Replacements in a minibinder against a bacterial NADP-dependent oxidoreductase domain-containing protein

Target sequence: MQYADISGIDKPVSRLIQGTVMLEPDDRDGTFELLDGVFELGCTAFDTAHVYGGGKAERVLGAWVNDRGVRDKVVIVDKGAHPNADRKRVTPFDITADLHDNLARLKSDYVDLFLLHRDDPDVPVGPIVEVLNEHVQAGLIRAFGGSNWSAARVAEANEYAESHGLIGFAASSPNHSLAIPSQMPWAGCISISGPEGQPDRQWYAQAQIPVLFWSSLAGGFFSGRFSRPTTETTTETTDDYFDELVQTCYCTDENFDRLEWAQRTAEQMGLSLPQVALAWVLAEPMNVFALVGCRTPEEFAANAAALDVELPADRPQ

Starting binder: SDMTEEEYKEAQKILSQMIAELNNEFMMTSGGGTAKSSRAAEIFSMIRETRDLKNEVKEEYER

Predicted complex (target, then binder):
Amino acid sequence: MQYADISGIDKPVSRLIQGTVMLEPDDRDGTFELLDGVFELGCTAFDTAHVYGGGKAERVLGAWVNDRGVRDKVVIVDKGAHPNADRKRVTPFDITADLHDNLARLKSDYVDLFLLHRDDPDVPVGPIVEVLNEHVQAGLIRAFGGSNWSAARVAEANEYAESHGLIGFAASSPNHSLAIPSQMPWAGCISISGPEGQPDRQWYAQAQIPVLFWSSLAGGFFSGRFSRPTTETTTETTDDYFDELVQTCYCTDENFDRLEWAQRTAEQMGLSLPQVALAWVLAEPMNVFALVGCRTPEEFAANAAALDVELPADRPQ
Amino acid sequence: SDMTEEEYKEAQKILSQMIAELNNEFMMTSGGGTAKSSRAAEIFSMIRETRDLKNEVKEEYER
């Protein structure tokens, strides 16, 4: 496992971050076994949010941390300011309310990295940065950042912070993967993949702010179980929600060309297909932390091996 | 098909946004990405129906 620092966090942050959206919160023993195994393999960072099962993911993660007594050994990435049916909810009031609810569900006195789950560009950055600084000063969060914020909005927030002697965003968490999404899977999301994301990738490469890439394996597109669309397969359906997401967002001709490159490279290098796809994300010239959705410790160990992979220079952009 | 490229692109954008909003609601109601509750199953059915409609619109445009 490889580690790096995130400003404001006095713990090593693993370059792989275990997601919690795929956890089965009703299977506590199985979930604890998974988290134990992932932690034993060197993962220090865990990503969660209220919207992952309506707080169920946060509750089971918090229960595990408290039962194992590992709070000072783990980095909890949690999130607030997610829209509801009526409002975008990126105001000082919404941010504060959501943070206190996060802490209550986690049963924790603090969050290590608190991300705003979405942006509202109609809200000025000043009040946002100021309220987040109040929560740092109160000891409720160690650092904060934006998920699904444009690079321009992150830069604007950090310019405000610098000019006012405040702490800025320590991290950004957009979508990025070898596969280019044809549409976003969730409302209010931002991807930096593909030609349209190139200006944001350039900014992150220059700024070297920590980037936490969600869906780094494109929801399982690189499992090899998906087929290129044909006129005879235009109405495929699945019973699995994540497979439905992959069908909707990633099953394009361009992404199957990228999959074929990854398949050839995996064969040539003696790697698995997911290892090549993850190594591609990790090889980006940015300060990369990859979110992984491992369902077993064995999957996590296989993903961790991608950290040591050097890909050929002909890799797709 | 009598659909213009502009009409097609607008329809695809609207349907994609509907799926993305339904996916937000699904995440709140599911556990581990499974449609175990009756509400999660209902939302998942609407997601699939909306994707089927997207495909039907595409087939009509390309006809």

All structures and effects described here come from computation, and none has been measured in an experiment.

1. With N23W, F44N and R51N in the binder, predicted affinity is much lower. Originally, Asn23 hydrogen-bonds to the target's Tyr241 and Pro185 backbone, Phe44 lies against target residues Asp239 to Tyr241 and Glu244, and Arg51 forms a salt bridge with that glutamate. The mutant cannot be placed reliably, so the damage cannot be traced to one replacement.

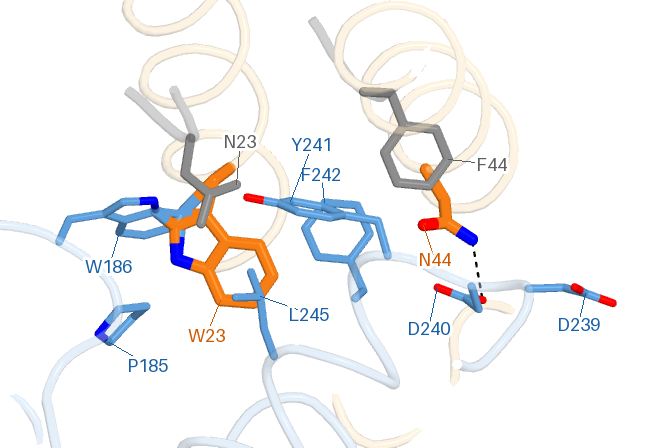
N23W and F44N near target Pro185, Trp186 and Tyr241, with old side chains gray, new ones orange and target residues blue. Dashes in these pictures mark polar contacts in a single prediction; the text goes by what most predictions agree on, which may be fewer bonds.

2. Q17F, M27Y and M28E come out far behind the starting template in the prediction. Tyr27 reaches target His82 but gives up the methionine's packing on Val21 and Tyr241. Glu28 loses target His50 and the backbone bond to Val51, perhaps because a charge suits this spot poorly. Phe17 makes no lasting contact.

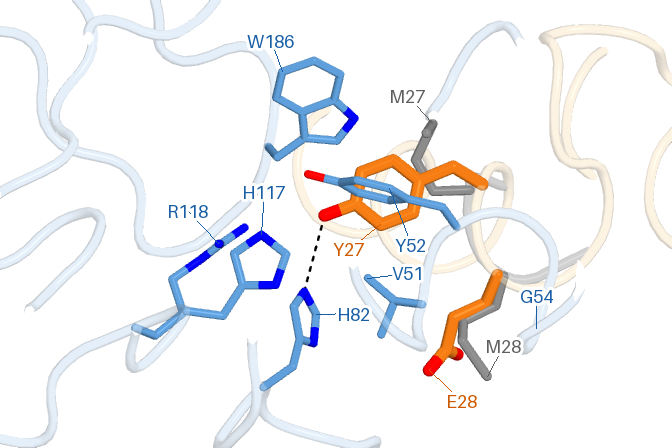
M27Y and M28E with target Val51, Tyr52, His82 and Trp186.

3. Predicted affinity is much lower for A20P, R51F and E59D, with no dependable binding geometry. Ala20 in the first helix had packed on target Trp186 and Ala187, and proline could distort that helix. Phe51 cannot keep the salt bridge to target Glu244, while Glu59 was only peripheral.

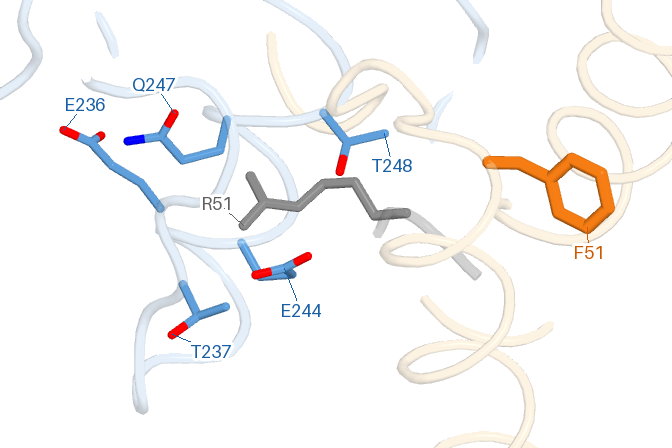
R51F, laid onto the earlier design's pose, near target Glu244 and Thr248.

4. The mutant with F26L, G31D and R51N comes out behind in the prediction. Leu26 still meets target Tyr241, and Asp31 in the loop pairs with target Lys56 but sits near the like-charged Asp26. Asn51 hydrogen-bonds to target Glu244 and Thr248, probably a poor substitute for arginine's salt bridge and longer reach.

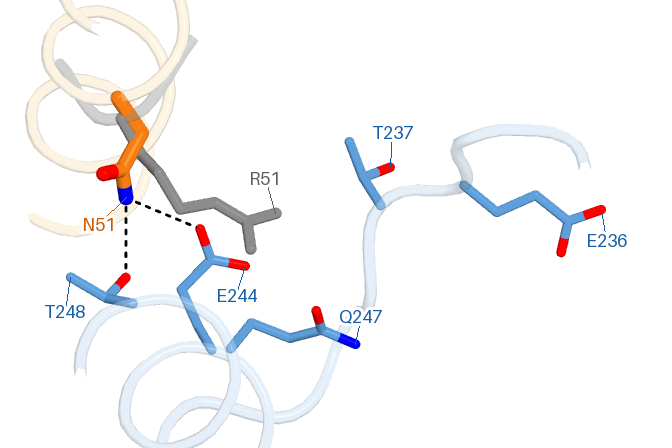
R51N with target Glu236, Glu244 and Thr248.

5. S16T, I19V and A20L, all in the first helix, give lower predicted affinity. Thr16 loses target Gln183, and the shorter Val19 no longer reaches target Thr248. Leu20 keeps the packing on target Trp186 and Ala187 but not the backbone bond to the latter, so its bulk may shift the helix.

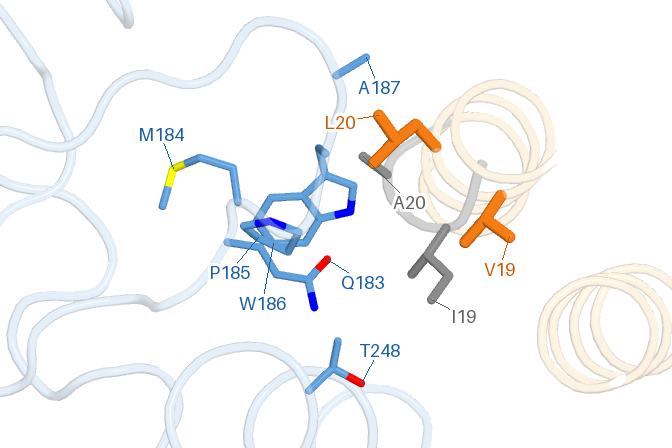
A20L and I19V with target Trp186, Ala187 and Thr248.

6. For S16D, I47V and K54Y, predicted affinity is far lower. The binder's Ser16 and Lys54 both hydrogen-bonded to target Gln183, whereas Asp16 only grazes it and Tyr54 has no stable partner. Val47 loses a marginal contact. Packing on target Trp186 and Thr248 also recedes, suggesting that the first helix sits less snugly.

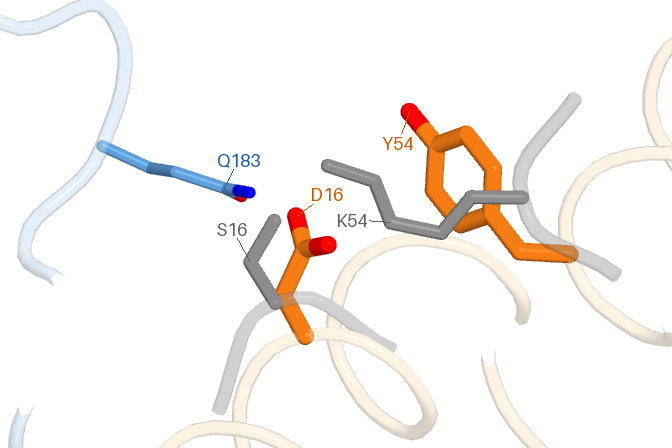
S16D and K54Y beside target Gln183.

7. S16A with R48K comes out ahead in the prediction and becomes the template. Ala16 still packs on target Gln183, so serine's hydrogen bond appears dispensable. Lys48, in the second helix, keeps target Glu244 and trades the salt bridge to Asp239 for packing on Thr237. The contacts do not show which replacement helps.

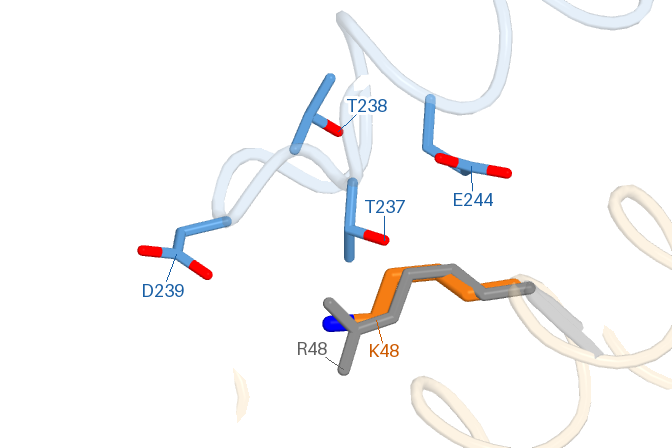
R48K with target Thr237, Asp239 and Glu244.

8. F26V and K48L leave predicted affinity much lower. Val26 still touches target Tyr241, and Leu48 still touches target Thr237 and Glu244. However, valine offers less surface than an aromatic ring, and leucine removes a positive charge beside an acidic stretch, either of which could matter. Binder Lys36 also loses its salt bridge to target Glu24.

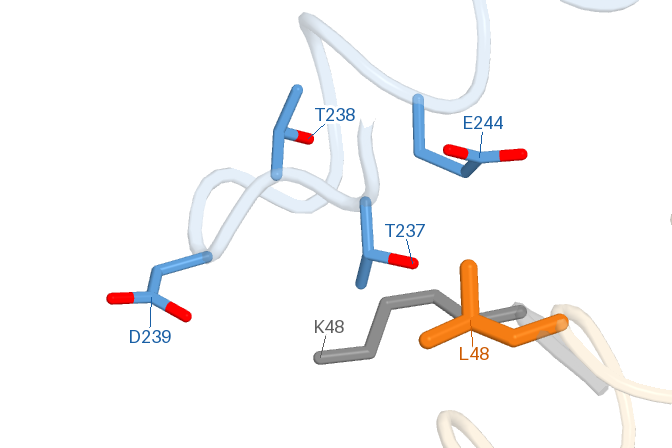
K48L with target Thr237, Asp239 and Glu244.

9. Predicted affinity is higher with A41Q, D52R and E59R, making this the new template. Gln41 has no regular partner, and the arginines only brush the target loop at Thr234 and Thr235. Binder Asn55 now engages target Thr234, and Arg51 adds target Gln247. Turning two negative charges positive may suit this acidic region.

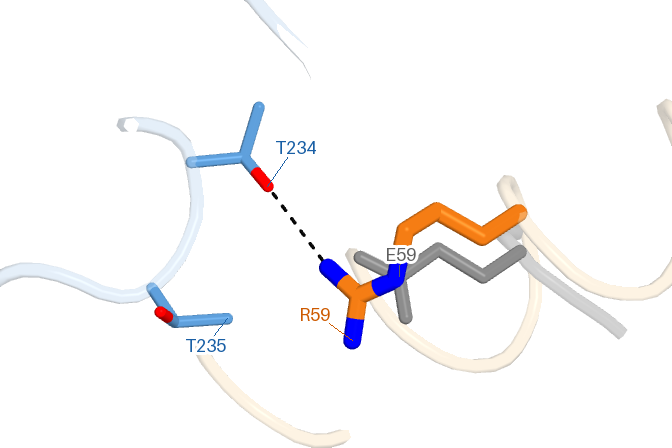
E59R near target Thr234 and Thr235.

10. N23L, G33N and N55T fall well behind in the prediction. Leu23 packs in the same place but cannot make asparagine's side-chain hydrogen bond to the target's Pro185 backbone. Asn33 loses the backbone bond that glycine made to target Tyr241. Thr55 keeps its hold on target Thr234, so the first two are the likelier causes.

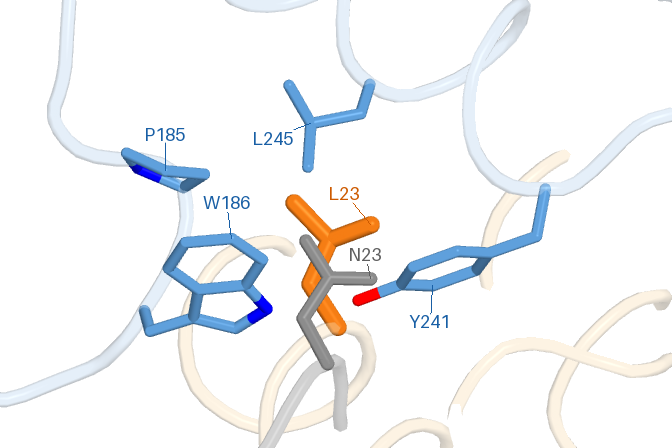
N23L with target Pro185, Tyr241 and Leu245.

11. With G31F, K48Y and R51A, predicted affinity is again much lower. Phe31 finds packing on target Pro25 and Lys56, but Tyr48 loses target Glu244, and Ala51 forfeits both the salt bridge to it and the bond to the Glu236 backbone. Removing two positive charges here plausibly outweighs the new packing.

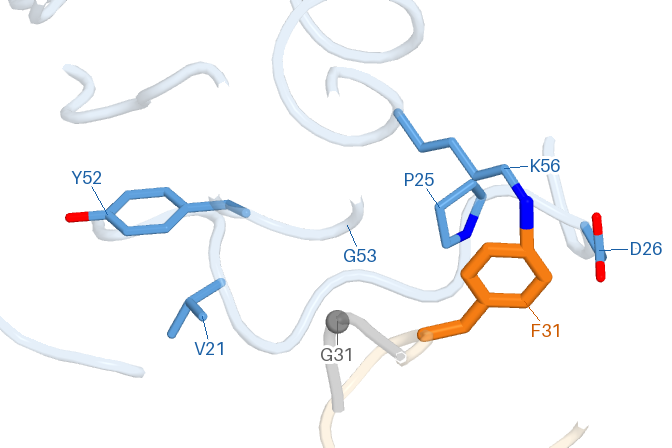
G31F near target Pro25, Asp26 and Lys56.

12. E21V, M27A and F44T come out far behind in the prediction, and no trustworthy complex emerges. Glu21 was marginal, but Met27 nestled among target Val21, Val51, Tyr52 and Trp186, and Phe44 covered target Tyr241 and its neighbors. Shrinking both probably removes too much hydrophobic packing.

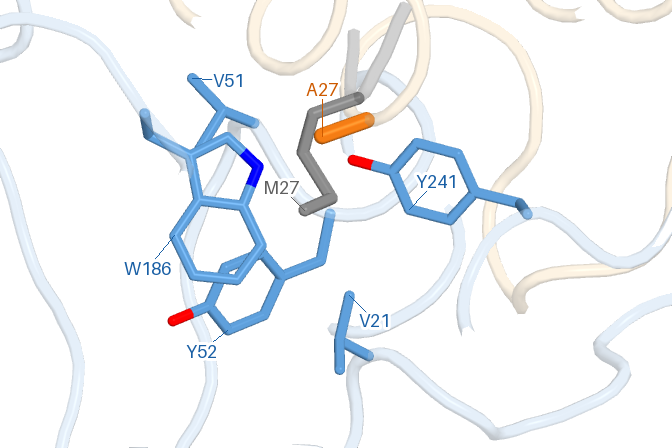
M27A among target Val21, Val51, Tyr52 and Trp186.

13. K36R, R52K and K54S leave predicted affinity essentially unchanged, so the template stays. Arg36 in the loop adds target Asp26 to the existing salt bridge with Glu24, and Lys52 rests on target Thr237, while Ser54 drops the hydrogen bond to target Gln183. These effects may be small or may cancel.

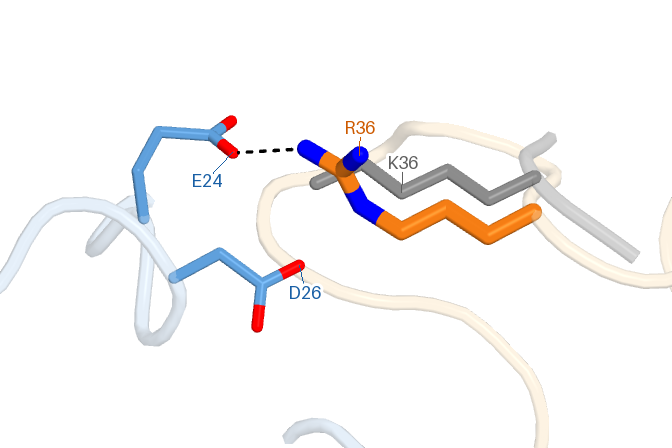
K36R with target Glu24 and Asp26.

14. The combination of N24D, A35M and N55D has higher predicted affinity and is carried forward as the template. Where Asn24 made only glancing contacts, Asp24 packs on target Trp186 and hydrogen-bonds to the Ala187 backbone; nearby target Arg118 may favor its charge. Met35 skims target Tyr241, Asp55 lets go of target Thr234, and binder Phe44 gains target Thr238. Asp24 is a plausible contributor but is not tested alone.

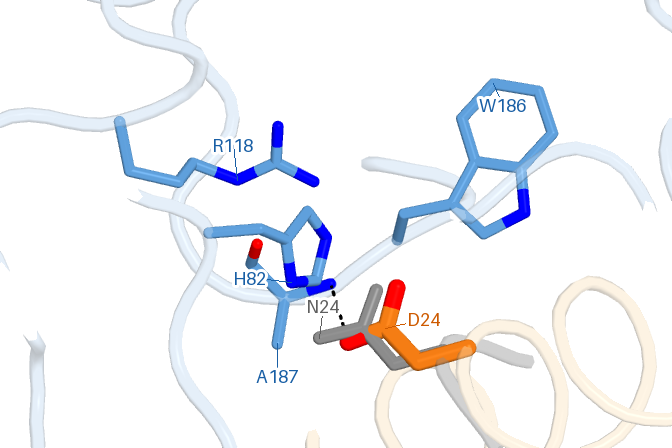
N24D with target Arg118, Trp186 and Ala187.

15. Q17K, M27W and K48R put the mutant far behind in the prediction. Trp27 reaches target Tyr241 and Phe242 but loses packing on Val51 and Tyr52 and the backbone bond to Gly53, suggesting a poorer fit than flexible methionine. Arg48 keeps the salt bridge that Lys48 now makes with target Asp239 but leaves Thr237 and Glu244. Lys17 holds no partner.

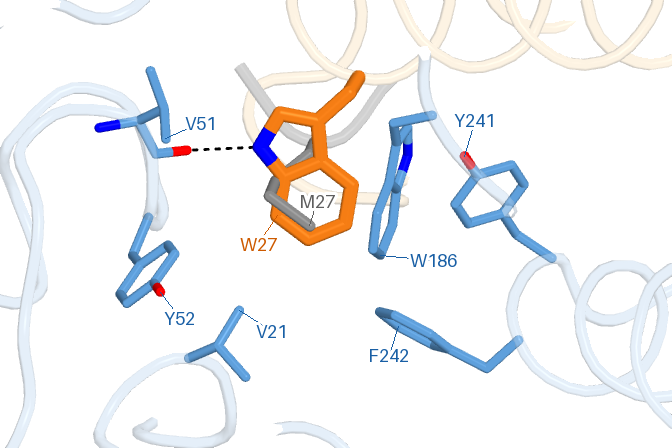
M27W among target Val51, Tyr52, Trp186 and Phe242.

16. Predicted affinity is much lower with M28E, G31A and G32K. Glu28 loses methionine's packing on target His50 and Val51, along with the backbone bonds to Val51 and Gly54. Neither Ala31 nor Lys32 makes a firm contact, and binder Met27 slips off target Val21, Val51 and Tyr52. The new charges or a stiffer loop could be responsible.

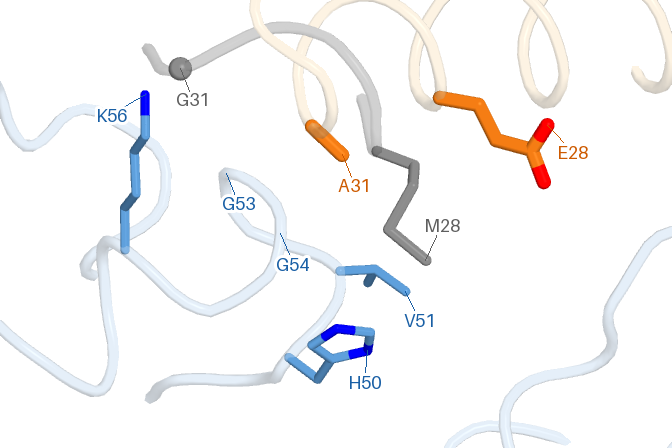
M28E and G31A with target His50, Val51 and Gly54.

17. F26I, M28L and G31Y come out behind in the prediction. Ile26 stays on target Tyr241, but branched Leu28 loses target His50 and the backbone bond to Val51. Tyr31 packs on target Glu24, Pro25 and Lys56 and hydrogen-bonds to Asp26, which apparently does not make up for the rest.

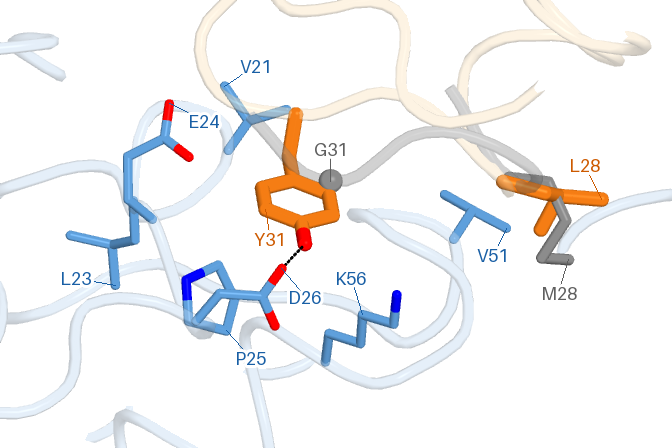
G31Y and M28L with target Pro25, Asp26, Val51 and Lys56.

The best design is mutant 14, which carries S16A, N24D, A35M, A41Q, R48K, D52R, N55D and E59R. Its predicted affinity is much higher than the starting binder's, and its interface is modelled with confidence.

Final binder: SDMTEEEYKEAQKILAQMIAELNDEFMMTSGGGTMKSSRAQEIFSMIKETRRLKDEVKREYER

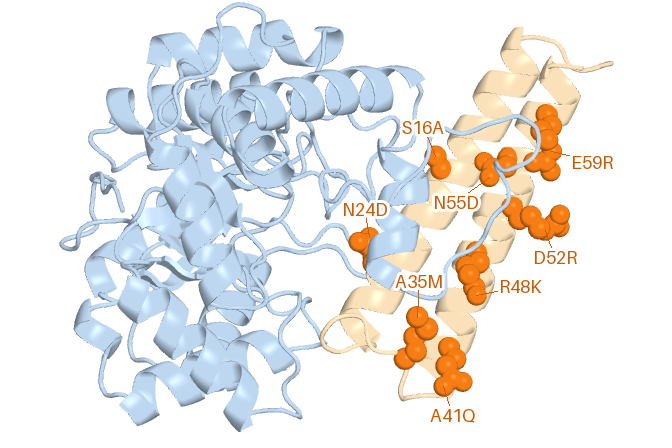
The final complex, with the target pale blue, the binder pale orange and side chains that differ from the start as orange spheres.

Because replacements always came in groups, the preferences at single positions are inferences. In the first helix, the predictions favor unbranched methionines at 27 and 28, against the target's Val21, His50 to Gly54 and Trp186. They favor small residues at 16 and 20, facing target Gln183, Trp186 and Ala187, and isoleucine at 19 to reach Thr248. Asn23 and Asp24 supply polar groups for the target backbone at Pro185 and Ala187, while Phe26 and the second helix's Phe44 put aromatic rings against target Tyr241.

The predictions also favor positive charge facing the target's acidic patches: binder Lys48 and Arg51 at Asp239 and Glu244, lysine or arginine at 36 for Glu24 and Asp26, and possibly basic residues at 52 and 59. They disfavor designs that neutralize 48 or 51, shrink either phenylalanine, put proline at 20 or a hydrophobic residue at 23, exchange either methionine, or replace the loop glycines at 31 to 33, even when the new side chain finds contacts of its own.